User: Here are a target, an HTH domain-containing protein from Bacteroidota, and a nanobody designed against it.

Target: MSNNSISKLDYLNQLIRTKATGSPERLAKKMAVCKRSVFSYLDILRELGAKIAYDQYKKTYYYEEAGTFNFKFQKES

Nanobody: QVQLVETGGGLVQPGGSLRLSCTASGFTSDYENATWYRQAPGKQRELVAVILLKDGGSNYTDSVRGRFTISRDNTKNMVYLQMNSLKPEDTAVYYCNVDLNDSWGQGTQVTVSS

A model of the two together, with the target as the first chain:
Amino acid sequence: MSNNSISKLDYLNQLIRTKATGSPERLAKKMAVCKRSVFSYLDILRELGAKIAYDQYKKTYYYEEAGTFNFKFQKES
Amino acid sequence: QVQLVETGGGLVQPGGSLRLSCTASGFTSDYENATWYRQAPGKQRELVAVILLKDGGSNYTDSVRGRFTISRDNTKNMVYLQMNSLKPEDTAVYYCNVDLNDSWGQGTQVTVSS
Repeated sequence: MSNNSISKLDYLNQLIRTKATGSPERLAKKMAVCKRSVFSYLDILRELGAKIAYDQYKKTYYYEEAGTFNFKFQKES
Repeated sequence: QVQLVETGGGLVQPGGSLRLSCTASGFTSDYENATWYRQAPGKQRELVAVILLKDGGSNYTDSVRGRFTISRDNTKNMVYLQMNSLKPEDTAVYYCNVDLNDSWGQGTQVTVSS
């Protein structure tokens, strides 16, 4: 990607979907946040219904059930 | 540095509606997301909704999906939570946040009771 124009939450969702997060430390660098914030963003996705696990062998977070999140603009009534 | 002020809470009957507002002093276009959380007595603070400030994309927890709407007014630097079809289990102090900052406002009390 040419730059990080997408939100950190969308970026995190994409990395988890593609099993490309890396370790928590590496994920923090990718997102340009501290490691504490990585856990907070993961918690947001979990509270939105995602089941997220960590694969220690592959060094990646992944969704335990097939799925994704969509953050779509909602038209105001 | 960021000061968050929540308003719009109150006492309402089941099935009623309320609109919560969030202002942040020092609010800038650099923030990427805004969130609403709530905390009932004796419970942990829980997420309610999130909005991506760049494009307005939003998502909700299952307990409020279809009843609550998070939104932003770009001209006033405000974030809102429209709460419809309120239930007694929605009773809580509601808090907003931006970019999951460590400081919280005082919150606004929502009480749903007959």

How does the nanobody sit?

Expert: All structures and outcomes here are computed, with each substitution's effect inferred from a modelled complex rather than measured. Numbering runs sequentially along each chain.

In CDR1, E32 forms a salt bridge with target K8, and N33 hydrogen-bonds to target Y41. Framework L47 rests against target I44, E47 and L48. In CDR2, L52 meets target S7, L9 and F71, K54 bonds to the backbone of target S5, and N59 lies against target L48 and F71. In CDR3, L100 covers target S40, Y41 and I44, while D102 pairs with target R36.

User: What do N33->D and D102->E do in the first trial?

Expert: Predicted affinity is far lower. The variant cannot be placed reliably, so its contacts are unknown. Either the bond to target Y41 or the salt bridge with target R36 may suffer.

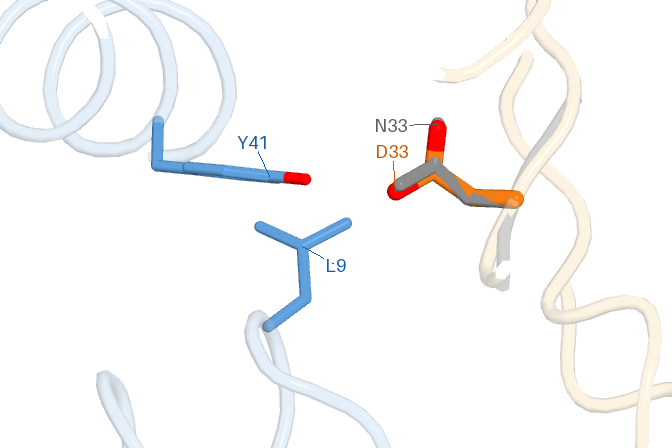
N33->D on the earlier pose near target L9 and Y41, with the old side chain gray, the new orange and target residues blue. Dashes in these pictures mark polar contacts in a single prediction; the text follows the consensus of the predictions, so the two can differ.

User: And G57->I with D99->N?

Expert: This is expected to be a weaker binder, again without a dependable pose. G57 only skims target F71 to F73, and D99 target Y41, so the old contacts explain little.

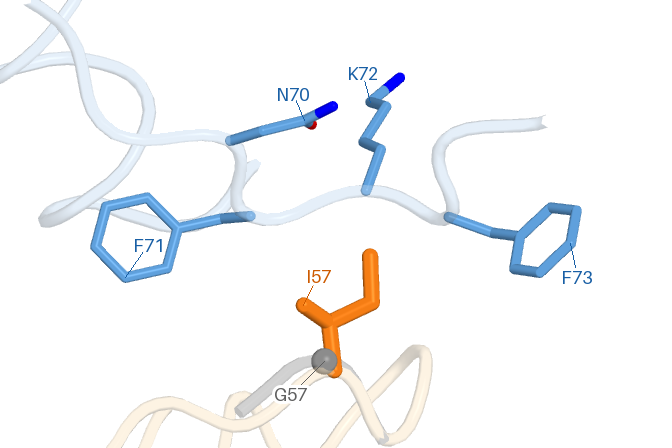
G57->I beside target N70 to F73.

User: What about E32->D and L52->I?

Expert: Computed binding goes up, making this the best design so far. The shorter D32 gives up the salt bridge with target K8 but keeps the backbone bond and adds contact with target S7. I52 has the same partners as leucine, so a closer fit at 32 is a plausible, unproven cause.

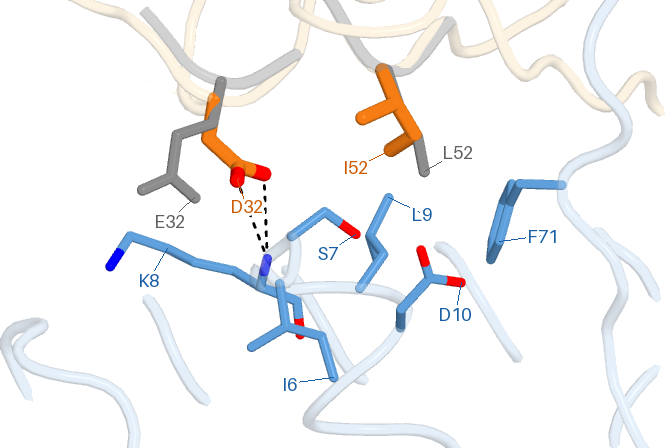
E32->D and L52->I near target S7, K8, L9 and F71.

User: How do S58->Y and N59->D fare?

Expert: They are predicted to be very damaging, and no trustworthy pose emerges. N59 lies against target L48 and F71, hydrophobic neighbors that could make a charge costly, though the tyrosine might also be responsible.

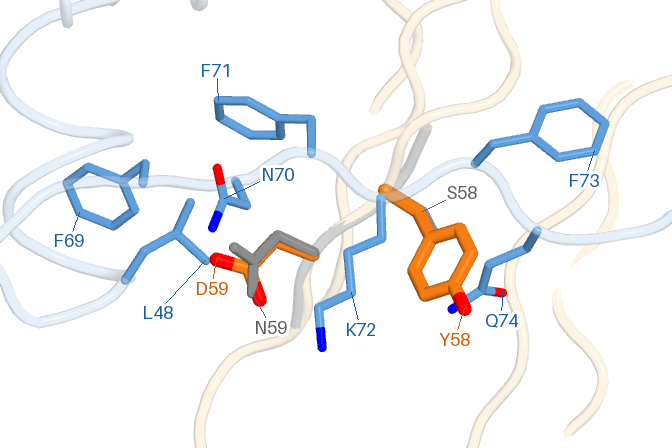
S58->Y and N59->D on the earlier pose near target L48, F71 and K72.

User: Suppose S58->Y comes with N33->L.

Expert: Predicted affinity is higher, and both carry forward. L33 trades the bond to target Y41 for hydrophobic contact with target L9. Where serine hardly reached, Y58 lies along target K72, F73 and Q74, bonding backbone to backbone with K72. N59 gains a bond to the backbone of target N70, casting suspicion on D59 in the previous trial.

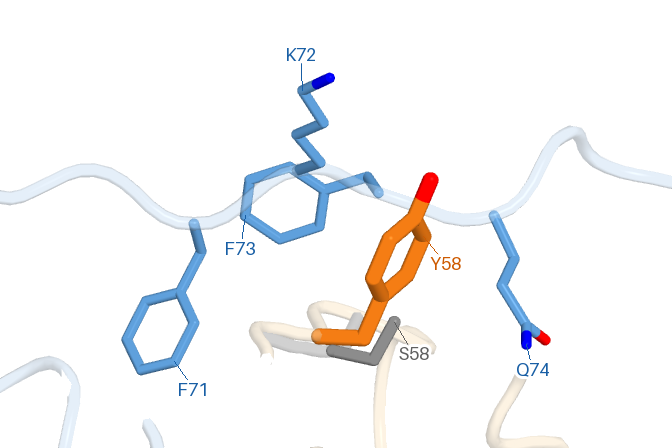
S58->Y along target F71 to Q74.

User: What follows from K54->Y and Y58->I?

Expert: Computed binding goes down sharply. Y54 touches target S5 but loses lysine's bond to the backbone of target N4. I58 retains only target Q74, and the backbone bonds to target K72 and N70 vanish, suggesting a looser hold on that strand.

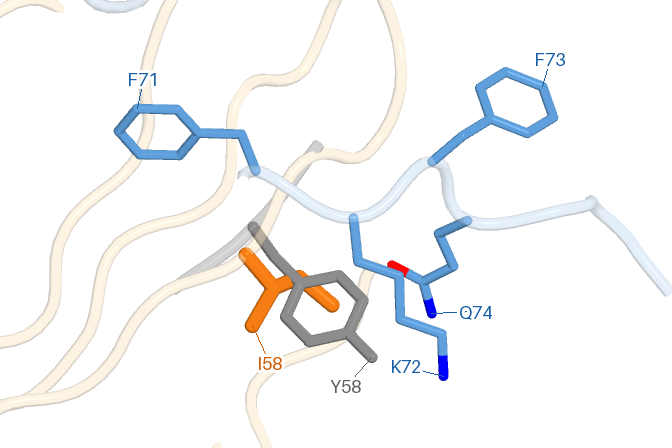
Y58->I beside target F71 to Q74.

User: And A34->G with I52->L?

Expert: The result is expected to be a stronger binder and becomes the best design so far. Isoleucine here reaches target S7 and F71; leucine, branching farther out, adds L9 and D10. D32 also regains contact with target K8. Neither residue at 34 steadily touches the target, though glycine could help indirectly.

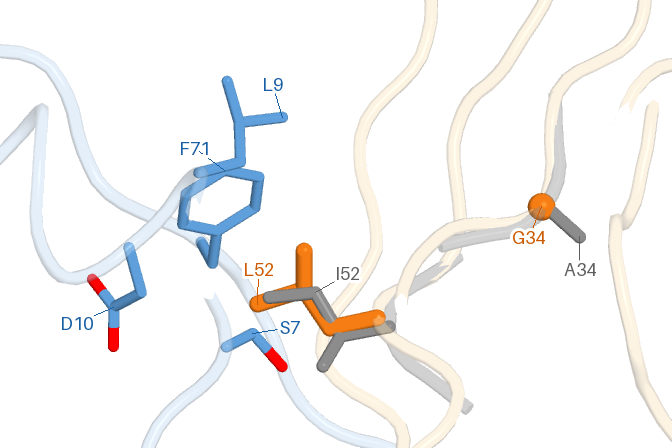
A34->G and I52->L with target S7, L9, D10 and F71.

User: What does a trial of L52->I and G56->F show?

Expert: Predicted affinity is much lower. I52 keeps only target S7. F56 reaches target E76 but loses glycine's backbone bond with target Q74, perhaps because a bulky ring prevents close approach.

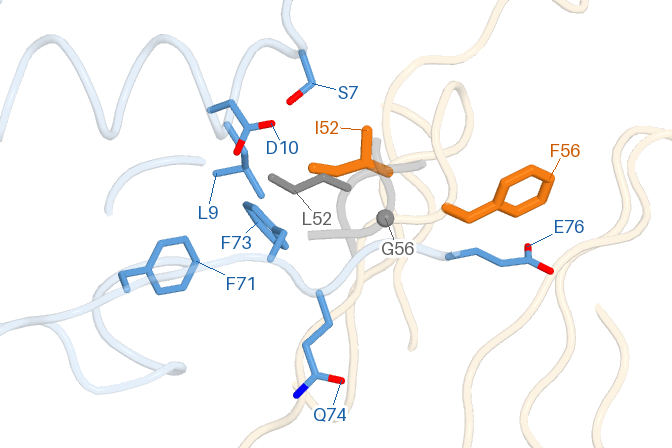
L52->I and G56->F near target S7, L9, Q74 and E76.

User: How about L52->Y and D102->E?

Expert: That pair is predicted to be highly damaging. Y52 exchanges target L9, D10 and F71 for F73, and E102 loses the salt bridge with target R36 despite keeping its charge. The pose shifts, possibly to accommodate the ring.

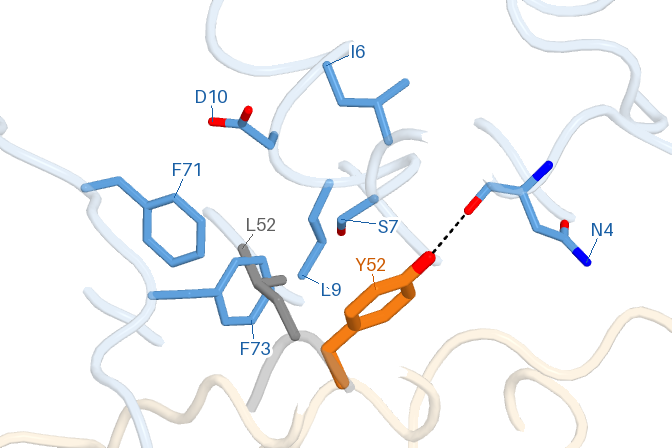
L52->Y among target S7, L9, F71 and F73.

User: What if D32->E and L33->N restore the starting residues?

Expert: Computed binding drops steeply. E32 recovers the salt bridge with target K8 but loses aspartate's hydrogen bond to target S7. N33 merely brushes target L9 and Y41, which leucine covers. The salt bridge apparently cannot make up for these losses.

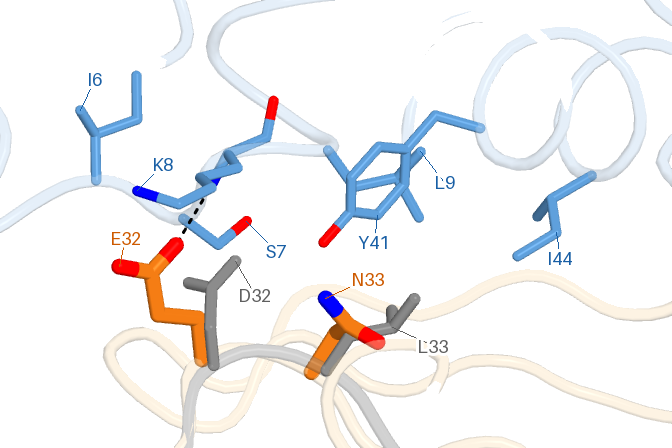
D32->E and L33->N near target S7, K8, L9 and Y41.

User: And G57->D with D102->Y?

Expert: Expect a much weaker binder. D57 adds contact with target F71 and K72 but brings negative charge near target D10. Y102 touches target R36 without a salt bridge. Both look electrostatically unfavorable.

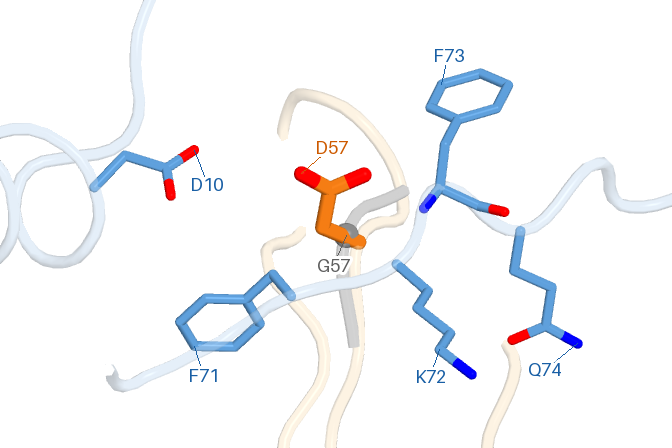
G57->D near target D10, F71 and K72.

User: What comes of D32->E and Y58->S?

Expert: Predicted affinity falls a long way. E32 holds only the backbone bond to target K8. S58 loses both the ring's broad contact and the backbone bond to target K72, hinting that the side chain helps seat the backbone.

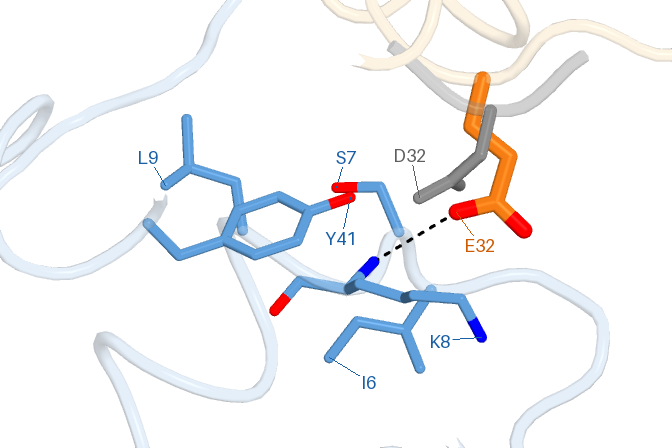
D32->E near target S7, K8 and L9.

User: How do K54->P and D102->A compare?

Expert: Computed binding goes down. P54 settles against target S7, which lysine only grazes, but A102 cannot pair with target R36. L100 also loses target I44.

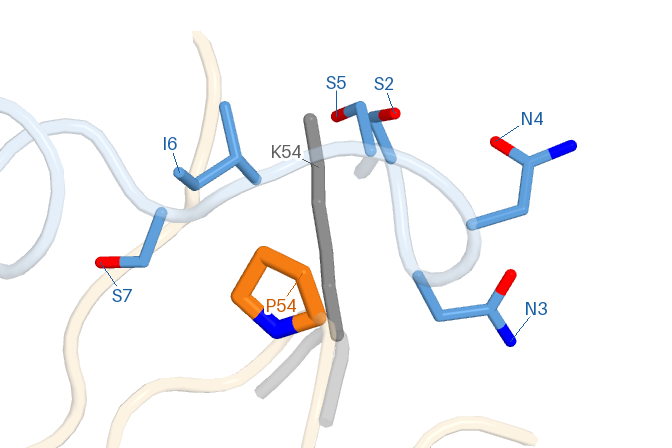
K54->P beside target N3, N4 and S7.

User: What about Y58->R and N59->L?

Expert: This should be a far weaker binder by prediction, with no credible pose. Arginine would put positive charge near target K72, and leucine lacks the amide that can bond to target N70, but these are only possible causes.

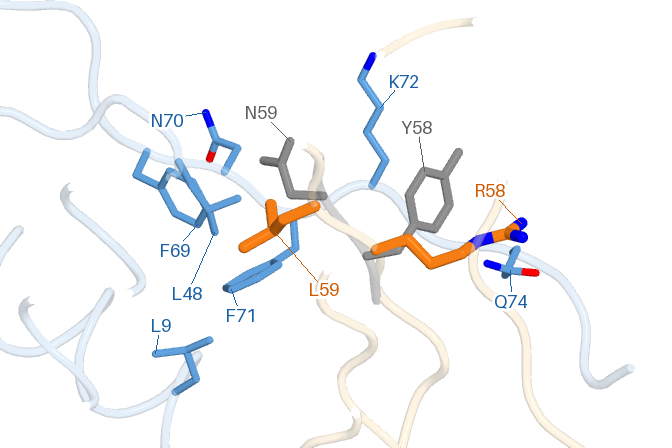
Y58->R and N59->L on the earlier pose near target L48, N70 and K72.

User: And K54->S with D102->P?

Expert: Predicted affinity is lower. S54 gains a bond to the backbone of target S5, while P102 loses target R36. As with alanine, the missing salt bridge is the likelier cause.

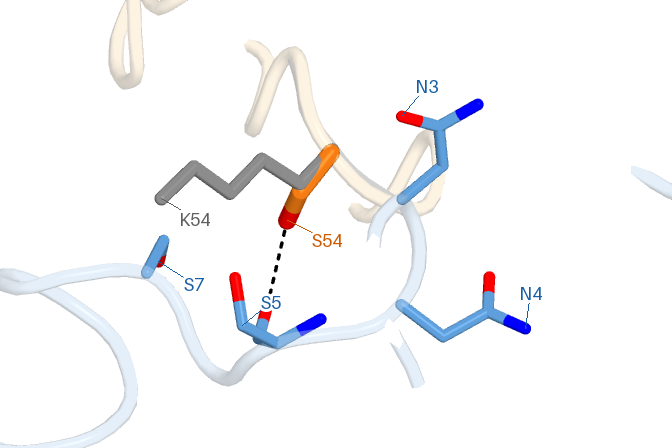
K54->S near target S5 and S7.

User: What happens with L52->Y and D55->E?

Expert: Together they are predicted to be severely damaging. Y52 keeps leucine's partners this time, but E55 only skims target F73, which aspartate rests against. D32 loses its bond to target S7 and V50 loses target L48, so the larger residues may disturb the surrounding fit.

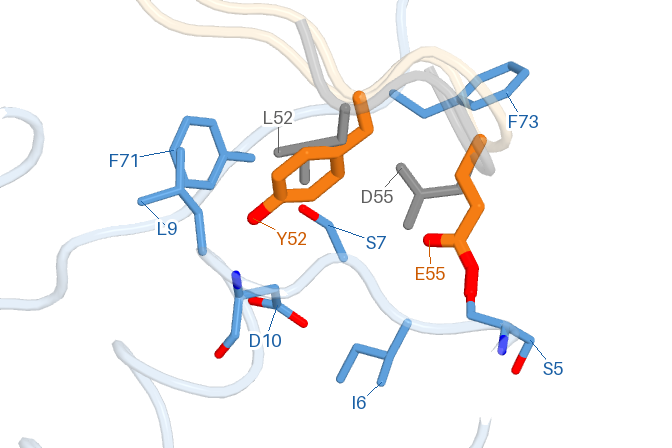
L52->Y and D55->E near target S7, L9, D10 and F73.

User: How does the design take L33->K and Y58->F?

Expert: Computed binding goes far down, and the pose is uncertain. F58 keeps the ring, whereas K33 brings charge to a spot beside target L9 and Y41. That makes lysine the likelier culprit, without clearing phenylalanine.

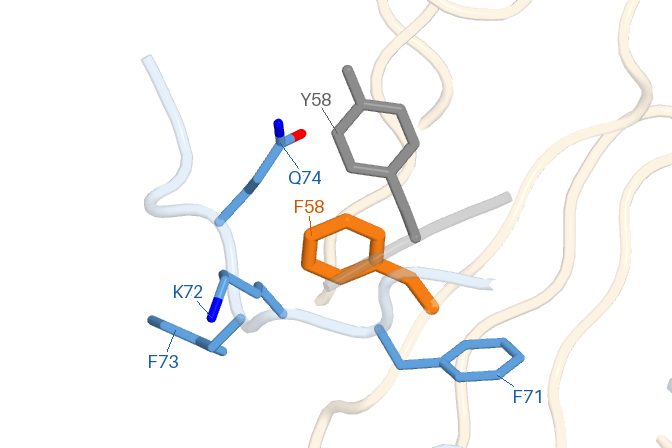
Y58->F beside target F71 to Q74.

User: And L33->R with V50->Y?

Expert: A much weaker binder is expected, with no reliable placement. Position 33 again becomes charged, and tyrosine may be too large where valine meets target L48.

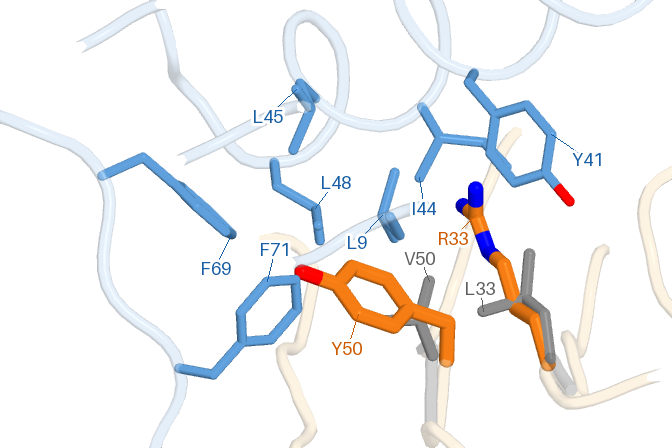
L33->R and V50->Y on the earlier pose near target L9, Y41 and L48.

User: What do K54->D and Y58->H give?

Expert: Predicted affinity is far lower. D54 bonds to the backbone of target S7, but D32 loses its bond to that residue. H58 keeps only target Q74 and loses the backbone bond to K72, so a smaller, polar ring seems a poor stand-in.

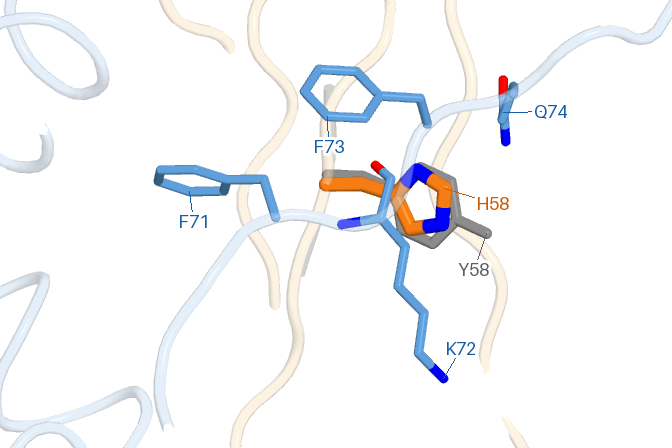
Y58->H beside target F71 to Q74.

User: Which design is best overall?

Expert: The one from the seventh trial, which differs from the start by E32->D, N33->L, A34->G and S58->Y. Its predicted affinity is far higher, and its interface is modelled with confidence.

Sequence: QVQLVETGGGLVQPGGSLRLSCTASGFTSDYDLGTWYRQAPGKQRELVAVILLKDGGYNYTDSVRGRFTISRDNTKNMVYLQMNSLKPEDTAVYYCNVDLNDSWGQGTQVTVSS

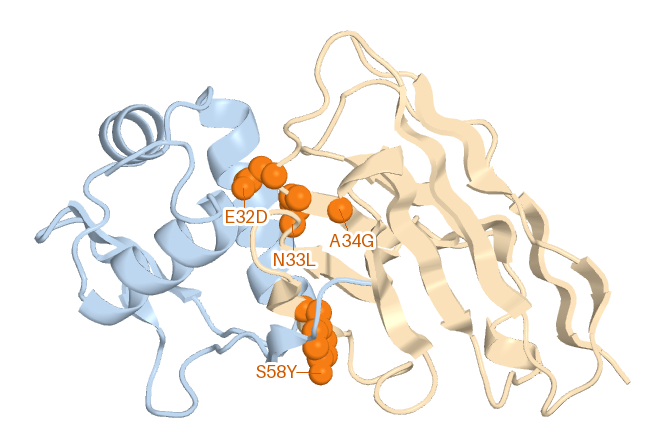
The final complex, with the target pale blue, the nanobody pale orange and the changed side chains as orange spheres.

User: So what does this target want from a binder?

Expert: Substitutions came in pairs, so individual roles are inferences. The predictions favor hydrophobic cover for target L9, Y41, I44, L48 and F71, supplied by the nanobody's L33, L47, V50, L52 and L100. Along target N70 to Q74, they favor backbone bonding, with glycine at nanobody position 56, tyrosine at 58 and asparagine at 59. Framework I70 and R72 extend this edge to target Q74 and E76. Short acids suit 32, by target S7 and K8, and 102, opposite target R36.

They disfavor charge at 33 or 59, bulky rings at 50, 52 or 56, further negative charge near target D10, and replacing Y58 or D102.